# Substitutions in a minibinder against a TusA family sulfurtransferase

The target is a sulfurtransferase of the TusA family from Actinomycetes, possibly a single domain of the protein. Its site consists of helical surfaces and an adjoining loop.

Target sequence: MADVVIDCLGEFCPMPVIKLNKAVEKAAPGTTIEILSDDEGSKVDIPVWCRMRGQELVSQEARDGGWAFVVKVA

Starting design, an 87-residue minibinder: SSLLEDMAEFLEDLVRNGASVRDARQFIRSVIRNFNAVRHRMSRRIARRLRRILERVRREVEGTDSSARAKAAIRRAKDEIEELINQ

The two are predicted to dock like this:
Amino acid sequence: MADVVIDCLGEFCPMPVIKLNKAVEKAAPGTTIEILSDDEGSKVDIPVWCRMRGQELVSQEARDGGWAFVVKVA
Amino acid sequence: SSLLEDMAEFLEDLVRNGASVRDARQFIRSVIRNFNAVRHRMSRRIARRLRRILERVRREVEGTDSSARAKAAIRRAKDEIEELINQ
Repeated sequence: MADVVIDCLGEFCPMPVIKLNKAVEKAAPGTTIEILSDDEGSKVDIPVWCRMRGQELVSQEARDGGWAFVVKVA
Repeated sequence: SSLLEDMAEFLEDLVRNGASVRDARQFIRSVIRNFNAVRHRMSRRIARRLRRILERVRREVEGTDSSARAKAAIRRAKDEIEELINQ
């Protein structure tokens, strides 16, 4: 369902945030980006990054082996 | 290495986007957690230097409520990490 999927399983923060930032810079407003992460730090860092950069955190859901965060590019 | 480059790029992004002091503290803490998890993948000399850089910026960001001072501290850390990349 998301327009872009970024697989960050096995990566430690801030790598998921770095990859999210690069994807947002390339994307048009309204693009949805799904980040898959199993690092507990992402549960704090992704929401904080979204607030800092003015991006919308649409959802955060538990998944097998981690979490899926969906961000809508502003 | 790509790890040091990614770290420097992340710090530059924090400065460029005007992270609040609170957000800067959170992200620096996360960078330190990452360093501790992956330090075995770099030489002991690089790891020791990076540890000093990260601990100093942590103290500086935790020791101020000024976003300008936090930003300056992060910029210095970014510059020093870039110097490590070139060694």

The target's loop presents Phe12, Cys13 and Pro14. One helical stretch supplies Met15, Val17, Ile18, Asn21 and Lys22, and another supplies Gly41, Val44, Asp45, Val48, Trp49, Arg51, Met52 and Arg53. The binder meets them with its first two helices.

All structures and binding effects here, however plausible, are computed and not measured. Each round makes substitutions in the incumbent, the best binder so far, and is compared with it.

## Round 1: D6E/S30T/N34S

In the binder's first helix, Asp6 rests against target Met15. In its second, Ser30 hydrogen-bonds to target Asp45, while Asn34 touches Cys13 and Pro14 and bonds to the backbone of Phe12 and Cys13.

The variant is far less likely to bind, by the model, and is discarded. It has no reliable placement on the target. Though chemically modest, the changes may together disturb polar contacts that depend on exact geometry.

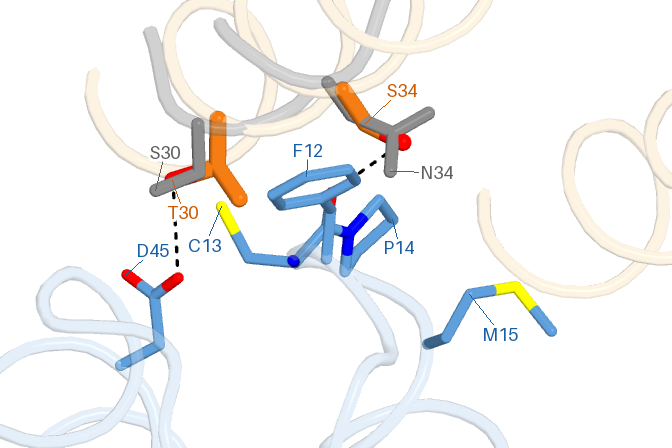
N34S and S30T near the target's Phe12 to Met15 and Asp45, with old side chains gray, new ones orange and target residues blue. Dashes in these pictures mark polar contacts in a single prediction; only those that persist from model to model count as bonds in the text.

## Round 2: F10A/S30G

Phe10, in helix 1, lies against target Pro14, Val17 and Ile18, and Ser30 donates its hydrogen bond to Asp45.

Computed binding goes down sharply, and no dependable complex emerges. Alanine removes the nonpolar ring, while glycine removes the hydroxyl and tends to destabilize helices. Either could be responsible.

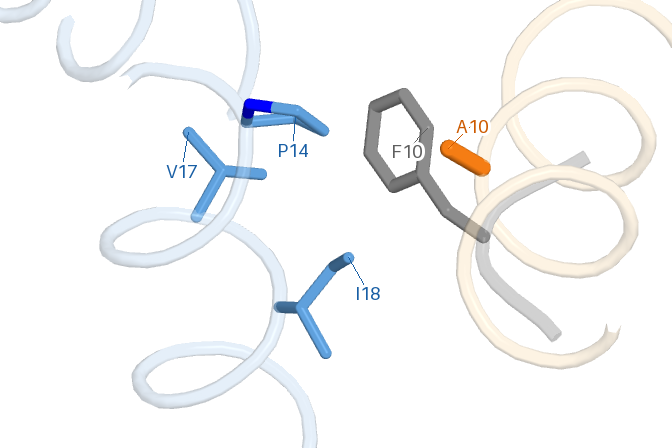
F10A beside target Pro14, Val17 and Ile18.

## Round 3: N17R/F27Y/R33K/R45S

Binder Asn17 hydrogen-bonds to target Arg53, and Phe27, in helix 2, covers Asp45, Val48, Trp49 and Met52. Binder Arg33 only grazes target Gly41, and Arg45, in helix 3, has no lasting contact.

The set is predicted to impair binding severely, leaving the binder's position uncertain. Arginine at 17 may repel target Arg53, and tyrosine may bring a hydroxyl into largely nonpolar surroundings.

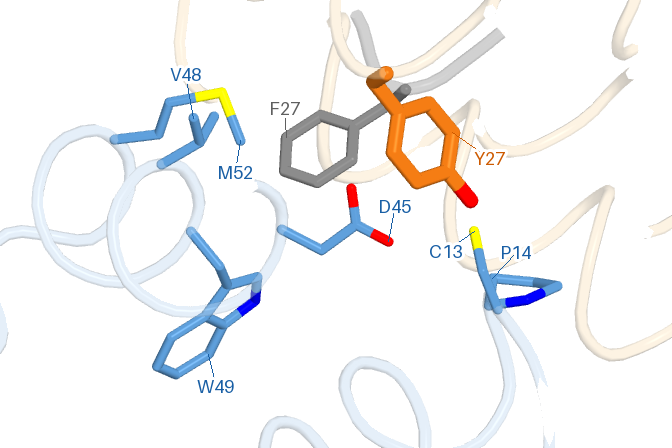
F27Y among target Asp45, Val48, Trp49 and Met52.

## Round 4: E9Q/F10L/A19I/D23E

Binder Glu9 and Asp23 form salt bridges with target Lys22 and Arg51, respectively, and Asp23 also touches Val48. Phe10 sits on Pro14, Val17 and Ile18, and Ala19, in a binder loop, brushes Met52.

By the model, binding becomes much less likely, with no trustworthy arrangement of the two chains. Neutralizing Glu9 and reshaping position 10 are plausible causes, though neither is isolated.

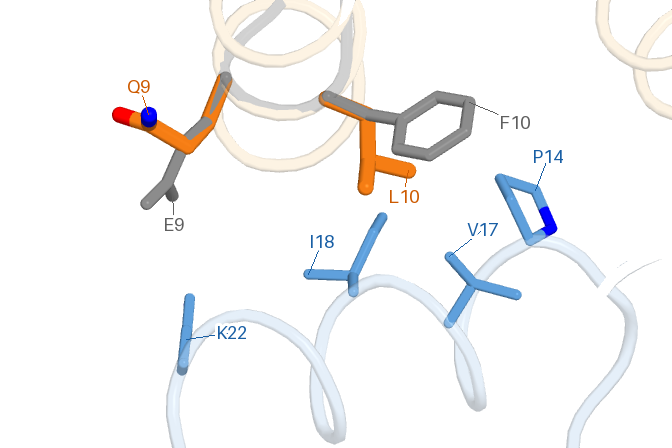
F10L and E9Q, laid onto the earlier design's pose, near target Pro14, Val17, Ile18 and Lys22.

## Round 5: L14F/F27K/S30I

Binder Leu14, in helix 1, touches target Met52, as does Phe27, which also reaches Asp45, Val48 and Trp49. Ser30 bonds to Asp45.

A large drop in computed binding follows, and the complex is unresolved. Lysine may be costly to bury here even beside an aspartate, and isoleucine cannot supply the serine's hydrogen bond.

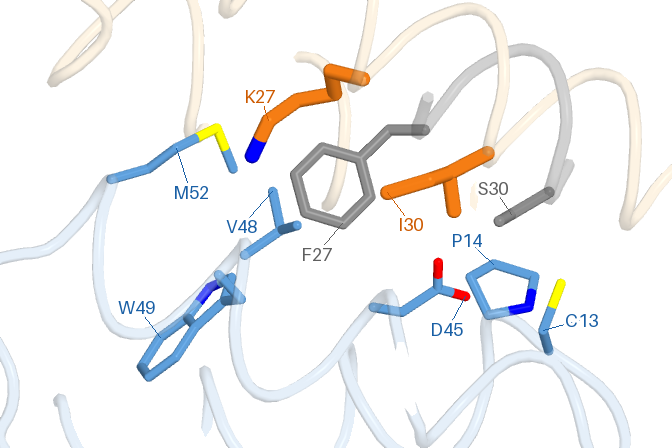
F27K and S30I near target Pro14, Asp45, Val48, Trp49 and Met52.

## Round 6: F10E/D13Y/D23W

Phe10 covers the target patch around Val17, while binder Asp13 and Asp23 pair with target Arg53 and Arg51.

This combination is predicted to impair binding greatly and yields no credible placement. It puts a charge where a hydrophobic ring was and replaces salt-bridging acids with bulky aromatics, any of which might contribute.

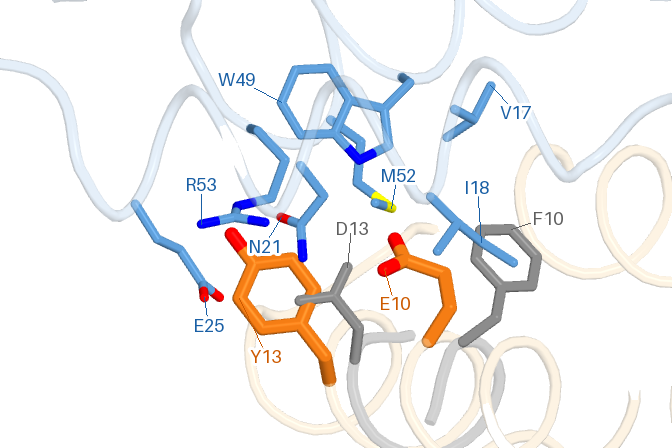
D13Y and F10E, laid onto the earlier design's pose, near target Val17, Ile18, Asn21 and Arg53.

## Round 7: R22T/R33F/A37M

All three positions lie in helix 2. Binder Arg22 has no persistent contact, Arg33 skims target Gly41, and Ala37 touches target Phe12.

Computed binding falls steeply, and the model cannot settle on a complex. The sparse original contacts do not explain so large an effect.

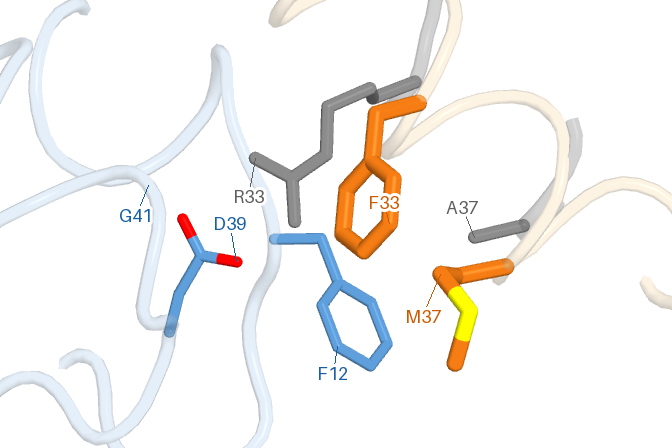
A37M and R33F near target Phe12, Asp39 and Gly41.

## Round 8: F27V/A37S

Phe27 spans target Asp45, Val48, Trp49 and Met52, and Ala37 meets Phe12.

The pair leaves the design far less likely to bind, by the model, and its orientation is undetermined. Short, β-branched valine may suit this helical position poorly, and serine is a more polar neighbour for the target's ring. The starting design remains the incumbent.

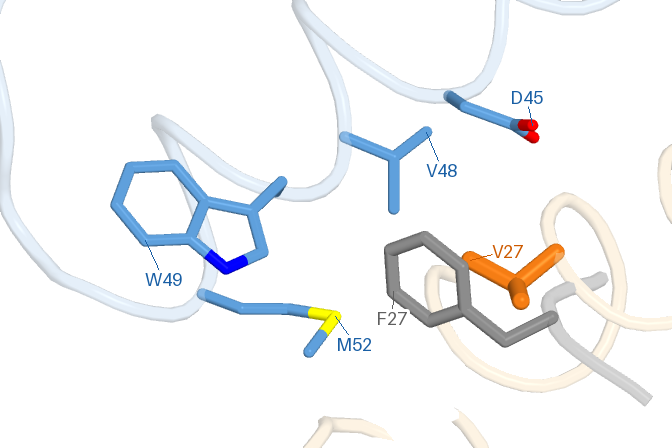
F27V facing target Asp45, Val48, Trp49 and Met52.

## Round 9: D13L/V15I

In helix 1, binder Asp13 forms a salt bridge with target Arg53, while Val15 has no regular contact.

The pair is predicted to improve binding and becomes the incumbent. Leu13 gives up the salt bridge and lies against target Asn21, and Ile15 stays off the target. Leucine may help by being easier to bury and better at forming a helix, although an indirect effect of Ile15 cannot be excluded.

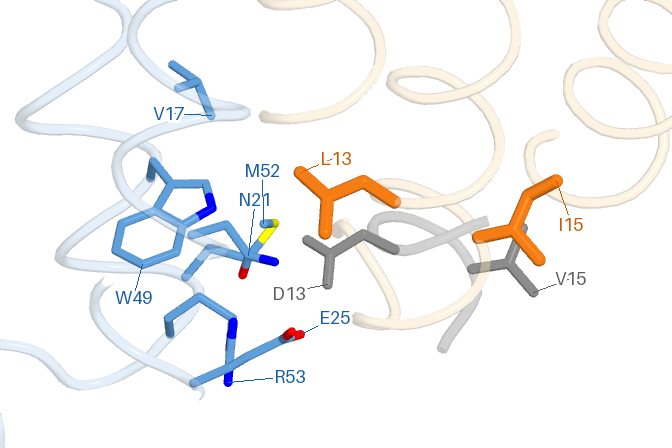
D13L and V15I with target Val17, Asn21, Trp49, Met52 and Arg53.

## Round 10: D6Y/V38H/R39A

Asp6 touches target Met15. In this incumbent, neither Val38 nor Arg39, both in helix 2, holds a stable contact.

Computed binding goes down, so the variant is dropped. Tyr6 reaches target Pro14, Met15 and Ile18, His38 meets Phe12, and Ala39 stays clear. The added contacts do not account for the decline.

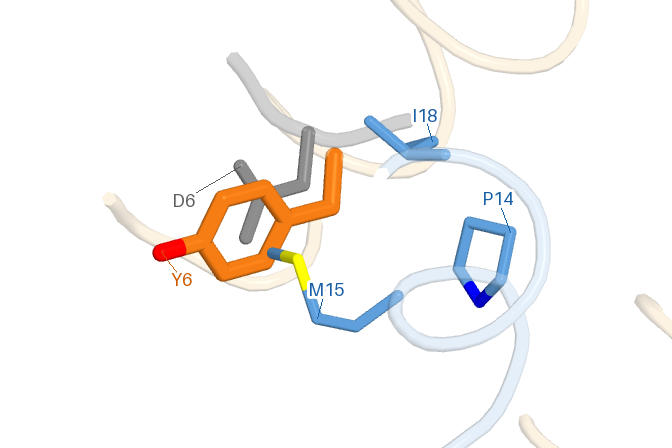
D6Y beside target Pro14, Met15 and Ile18.

## Round 11: D6Y/V38H

The same substitutions at Asp6, next to target Met15, and at the non-contacting Val38 now come with Arg39 retained.

This variant is also less likely to bind than the incumbent, by the model. Tyr6 touches only Met15, and His38 again meets Phe12. R39A is therefore not needed for a decline, but the remaining two effects cannot be separated.

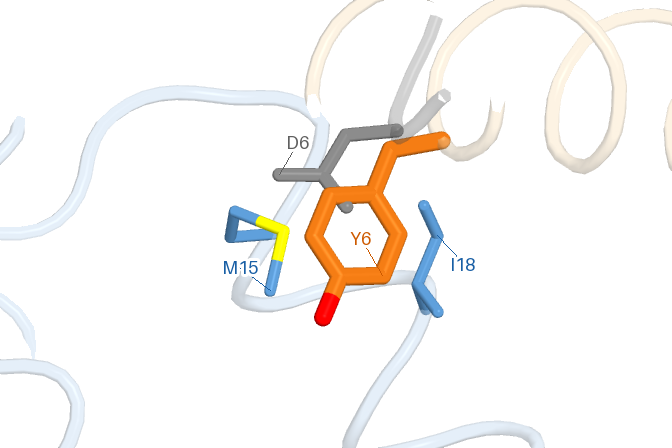
D6Y beside target Met15 and Ile18.

## Round 12: D6K/D23E/Q26L

Asp6 contacts target Met15, and Asp23 touches Val48 and pairs with Arg51. Gln26, in helix 2, lies on target Val44 and hydrogen-bonds to Asp45.

The substitutions are predicted to impair binding and are not kept. Lys6 touches Met15 and Ile18 but sits near the like charge of target Lys22, and Phe10 loses Ile18. Glu23 preserves the aspartate's contacts, while Leu26 keeps Val44 without the hydrogen bond. These costs may outweigh the easing of a close approach between binder Arg22 and target Arg51.

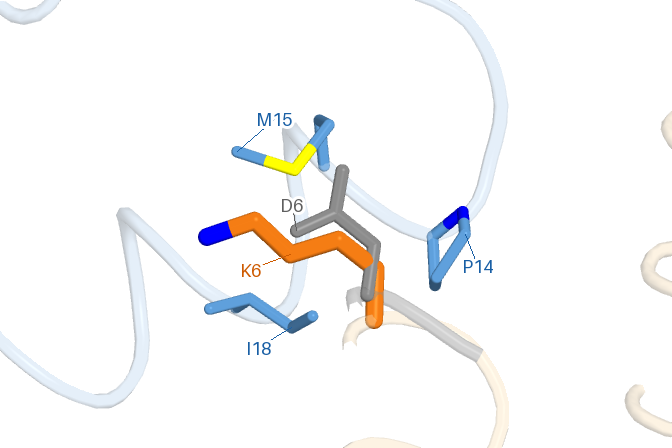
D6K near target Pro14, Met15 and Ile18.

## Round 13: F27L/A37K/V38H

Phe27 covers target Asp45, Val48, Trp49 and Met52, whereas Ala37 and Val38 have no consistent contacts in the incumbent.

Computed binding goes up, and all three substitutions carry forward. Leu27 touches Asp45 and Val48, His38 meets Phe12, and Lys37 stays off the target. Binder Ala19, Gln26 and Arg41 gain target Met52, Val48 and Phe12, respectively, while Phe10 loses Val17. A smaller, helix-friendly hydrophobe at 27 may let helix 2 reseat, but no single substitution can be credited.

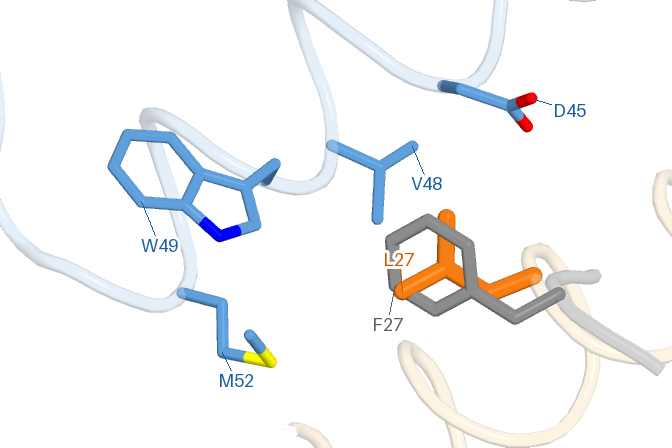
F27L with target Asp45, Val48, Trp49 and Met52.

## Round 14: L14F/N17K/D23P/L27M

Leu14 and Asn17 touch target Met52, and Asn17 also bonds to Arg53. Asp23 pairs with Arg51 and touches Val48, and Leu27 contacts Asp45 and Val48.

By the model, this design is much less likely to bind, and it finds no convincing position. Proline removes the salt bridge and may distort helix 2, while lysine may repel target Arg53.

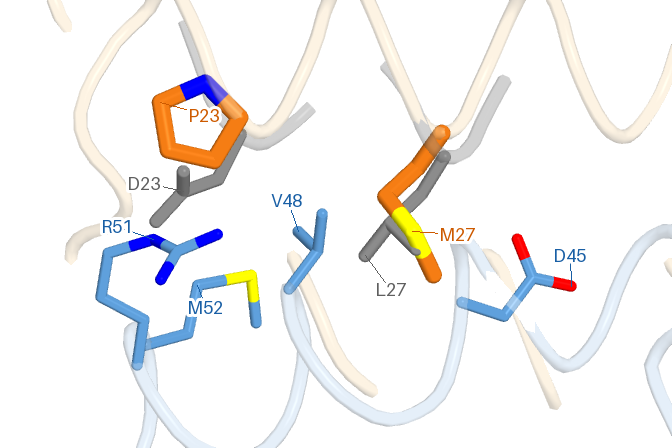
L27M and D23P near target Asp45, Val48, Arg51 and Met52.

## Round 15: D6Y/Q26L/V31L/N34S

Asp6 now touches target Pro14 and Met15, and Gln26 lies on Val48 and bonds to Arg51. In helix 2, Val31 and Asn34 both contact target Cys13, Asn34 also bonding to its backbone.

The set is predicted to improve binding greatly and becomes the incumbent. Tyr6 covers Pro14, Met15 and Ile18, Leu26 keeps Val48 without the hydrogen bond, Leu31 rests on Pro14, and Ser34 preserves both interactions with Cys13. Binder Leu3 gains Phe12 and Phe10 regains Val17, though Leu14 loses Met52.

Fuller nonpolar enclosure of the target's loop is a plausible reason. However, D6Y, Q26L and N34S all appeared in unsuccessful variants, so the gain may depend on V31L, on the combination or on the changed background.

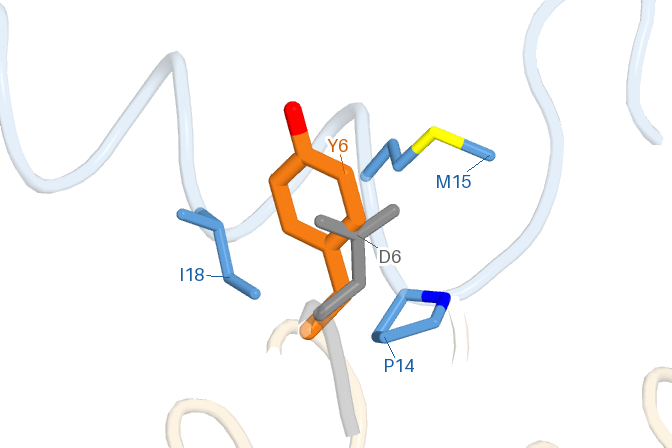
D6Y against target Pro14, Met15 and Ile18.

## Round 16: L3M/D23E/L31N

Leu3, in helix 1, touches target Phe12, and Leu31 touches Pro14. Asp23 contacts Val48 and pairs with Arg51.

Computed binding goes down, and the incumbent stands. Met3 leaves Phe12, Glu23 touches Val48 and Met52 but loses the salt bridge, and Asn31 meets Cys13 and Pro14. Binder Met7 gains Pro14, while Phe10 loses Val17 and Ala19 loses Met52. The lost charge pair and a polar amide against the loop may both contribute.

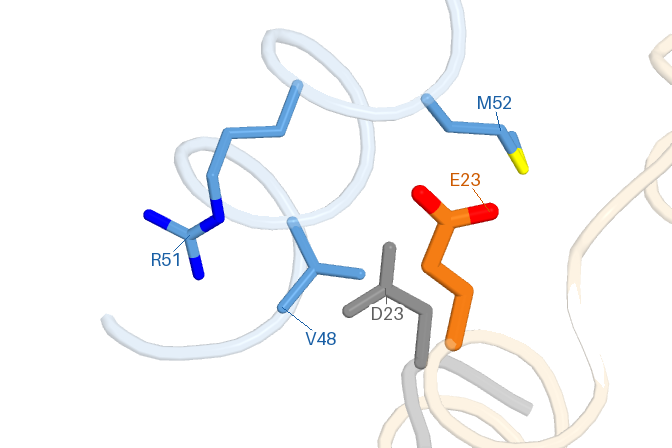
D23E near target Val48, Arg51 and Met52.

## The final design

The best design is that of round 15, carrying D6Y/D13L/V15I/Q26L/F27L/V31L/N34S/A37K/V38H. It is far more likely to bind than the start, by the model, and its interface is predicted with confidence.

Final sequence: SSLLEYMAEFLELLIRNGASVRDARLLIRSLIRSFNKHRHRMSRRIARRLRRILERVRREVEGTDSSARAKAAIRRAKDEIEELINQ

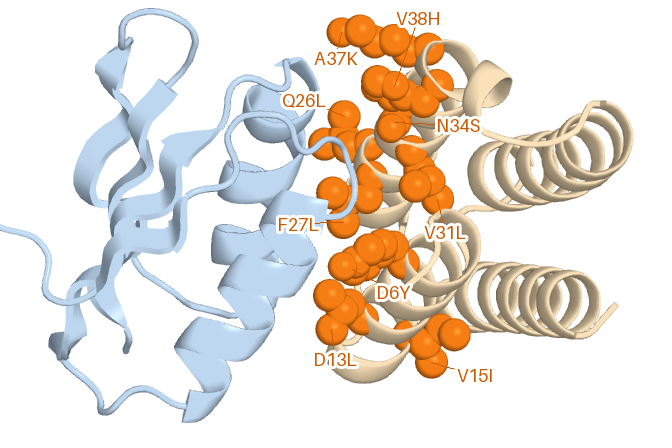
The whole final complex, with the target pale blue, the binder pale orange and side chains that differ from the start as orange spheres.

## What the target wants from a binder

The predictions favor nonpolar cover over the target's loop and the helix that follows. Binder Tyr6, Phe10 and Leu31 surround Pro14, with the two aromatics extending to Met15, Val17 and Ile18. Leu3, His38 and Arg41 flank target Phe12, and Leu13 lies on Asn21. On the other side, the favored design sets Leu26 and Leu27 on target Val48, and Leu27, Asn17 and Ala19 on Met52.

The favored polar partners are acids at binder positions 9 and 23, facing target Lys22 and Arg51, and small hydroxyl side chains at 30 and 34, bonding to Asp45 and the Cys13 backbone. Asn17 stays neutral beside target Arg53.

The predictions disfavor replacing Phe10, Ser30 or Asp23, adding positive charge near target Lys22 or Arg53, and making position 31 polar. At position 27, leucine appears in an improved design, whereas tyrosine, lysine, valine and methionine appear only in much poorer ones. Because every round changes several residues, these preferences are inferences from combinations.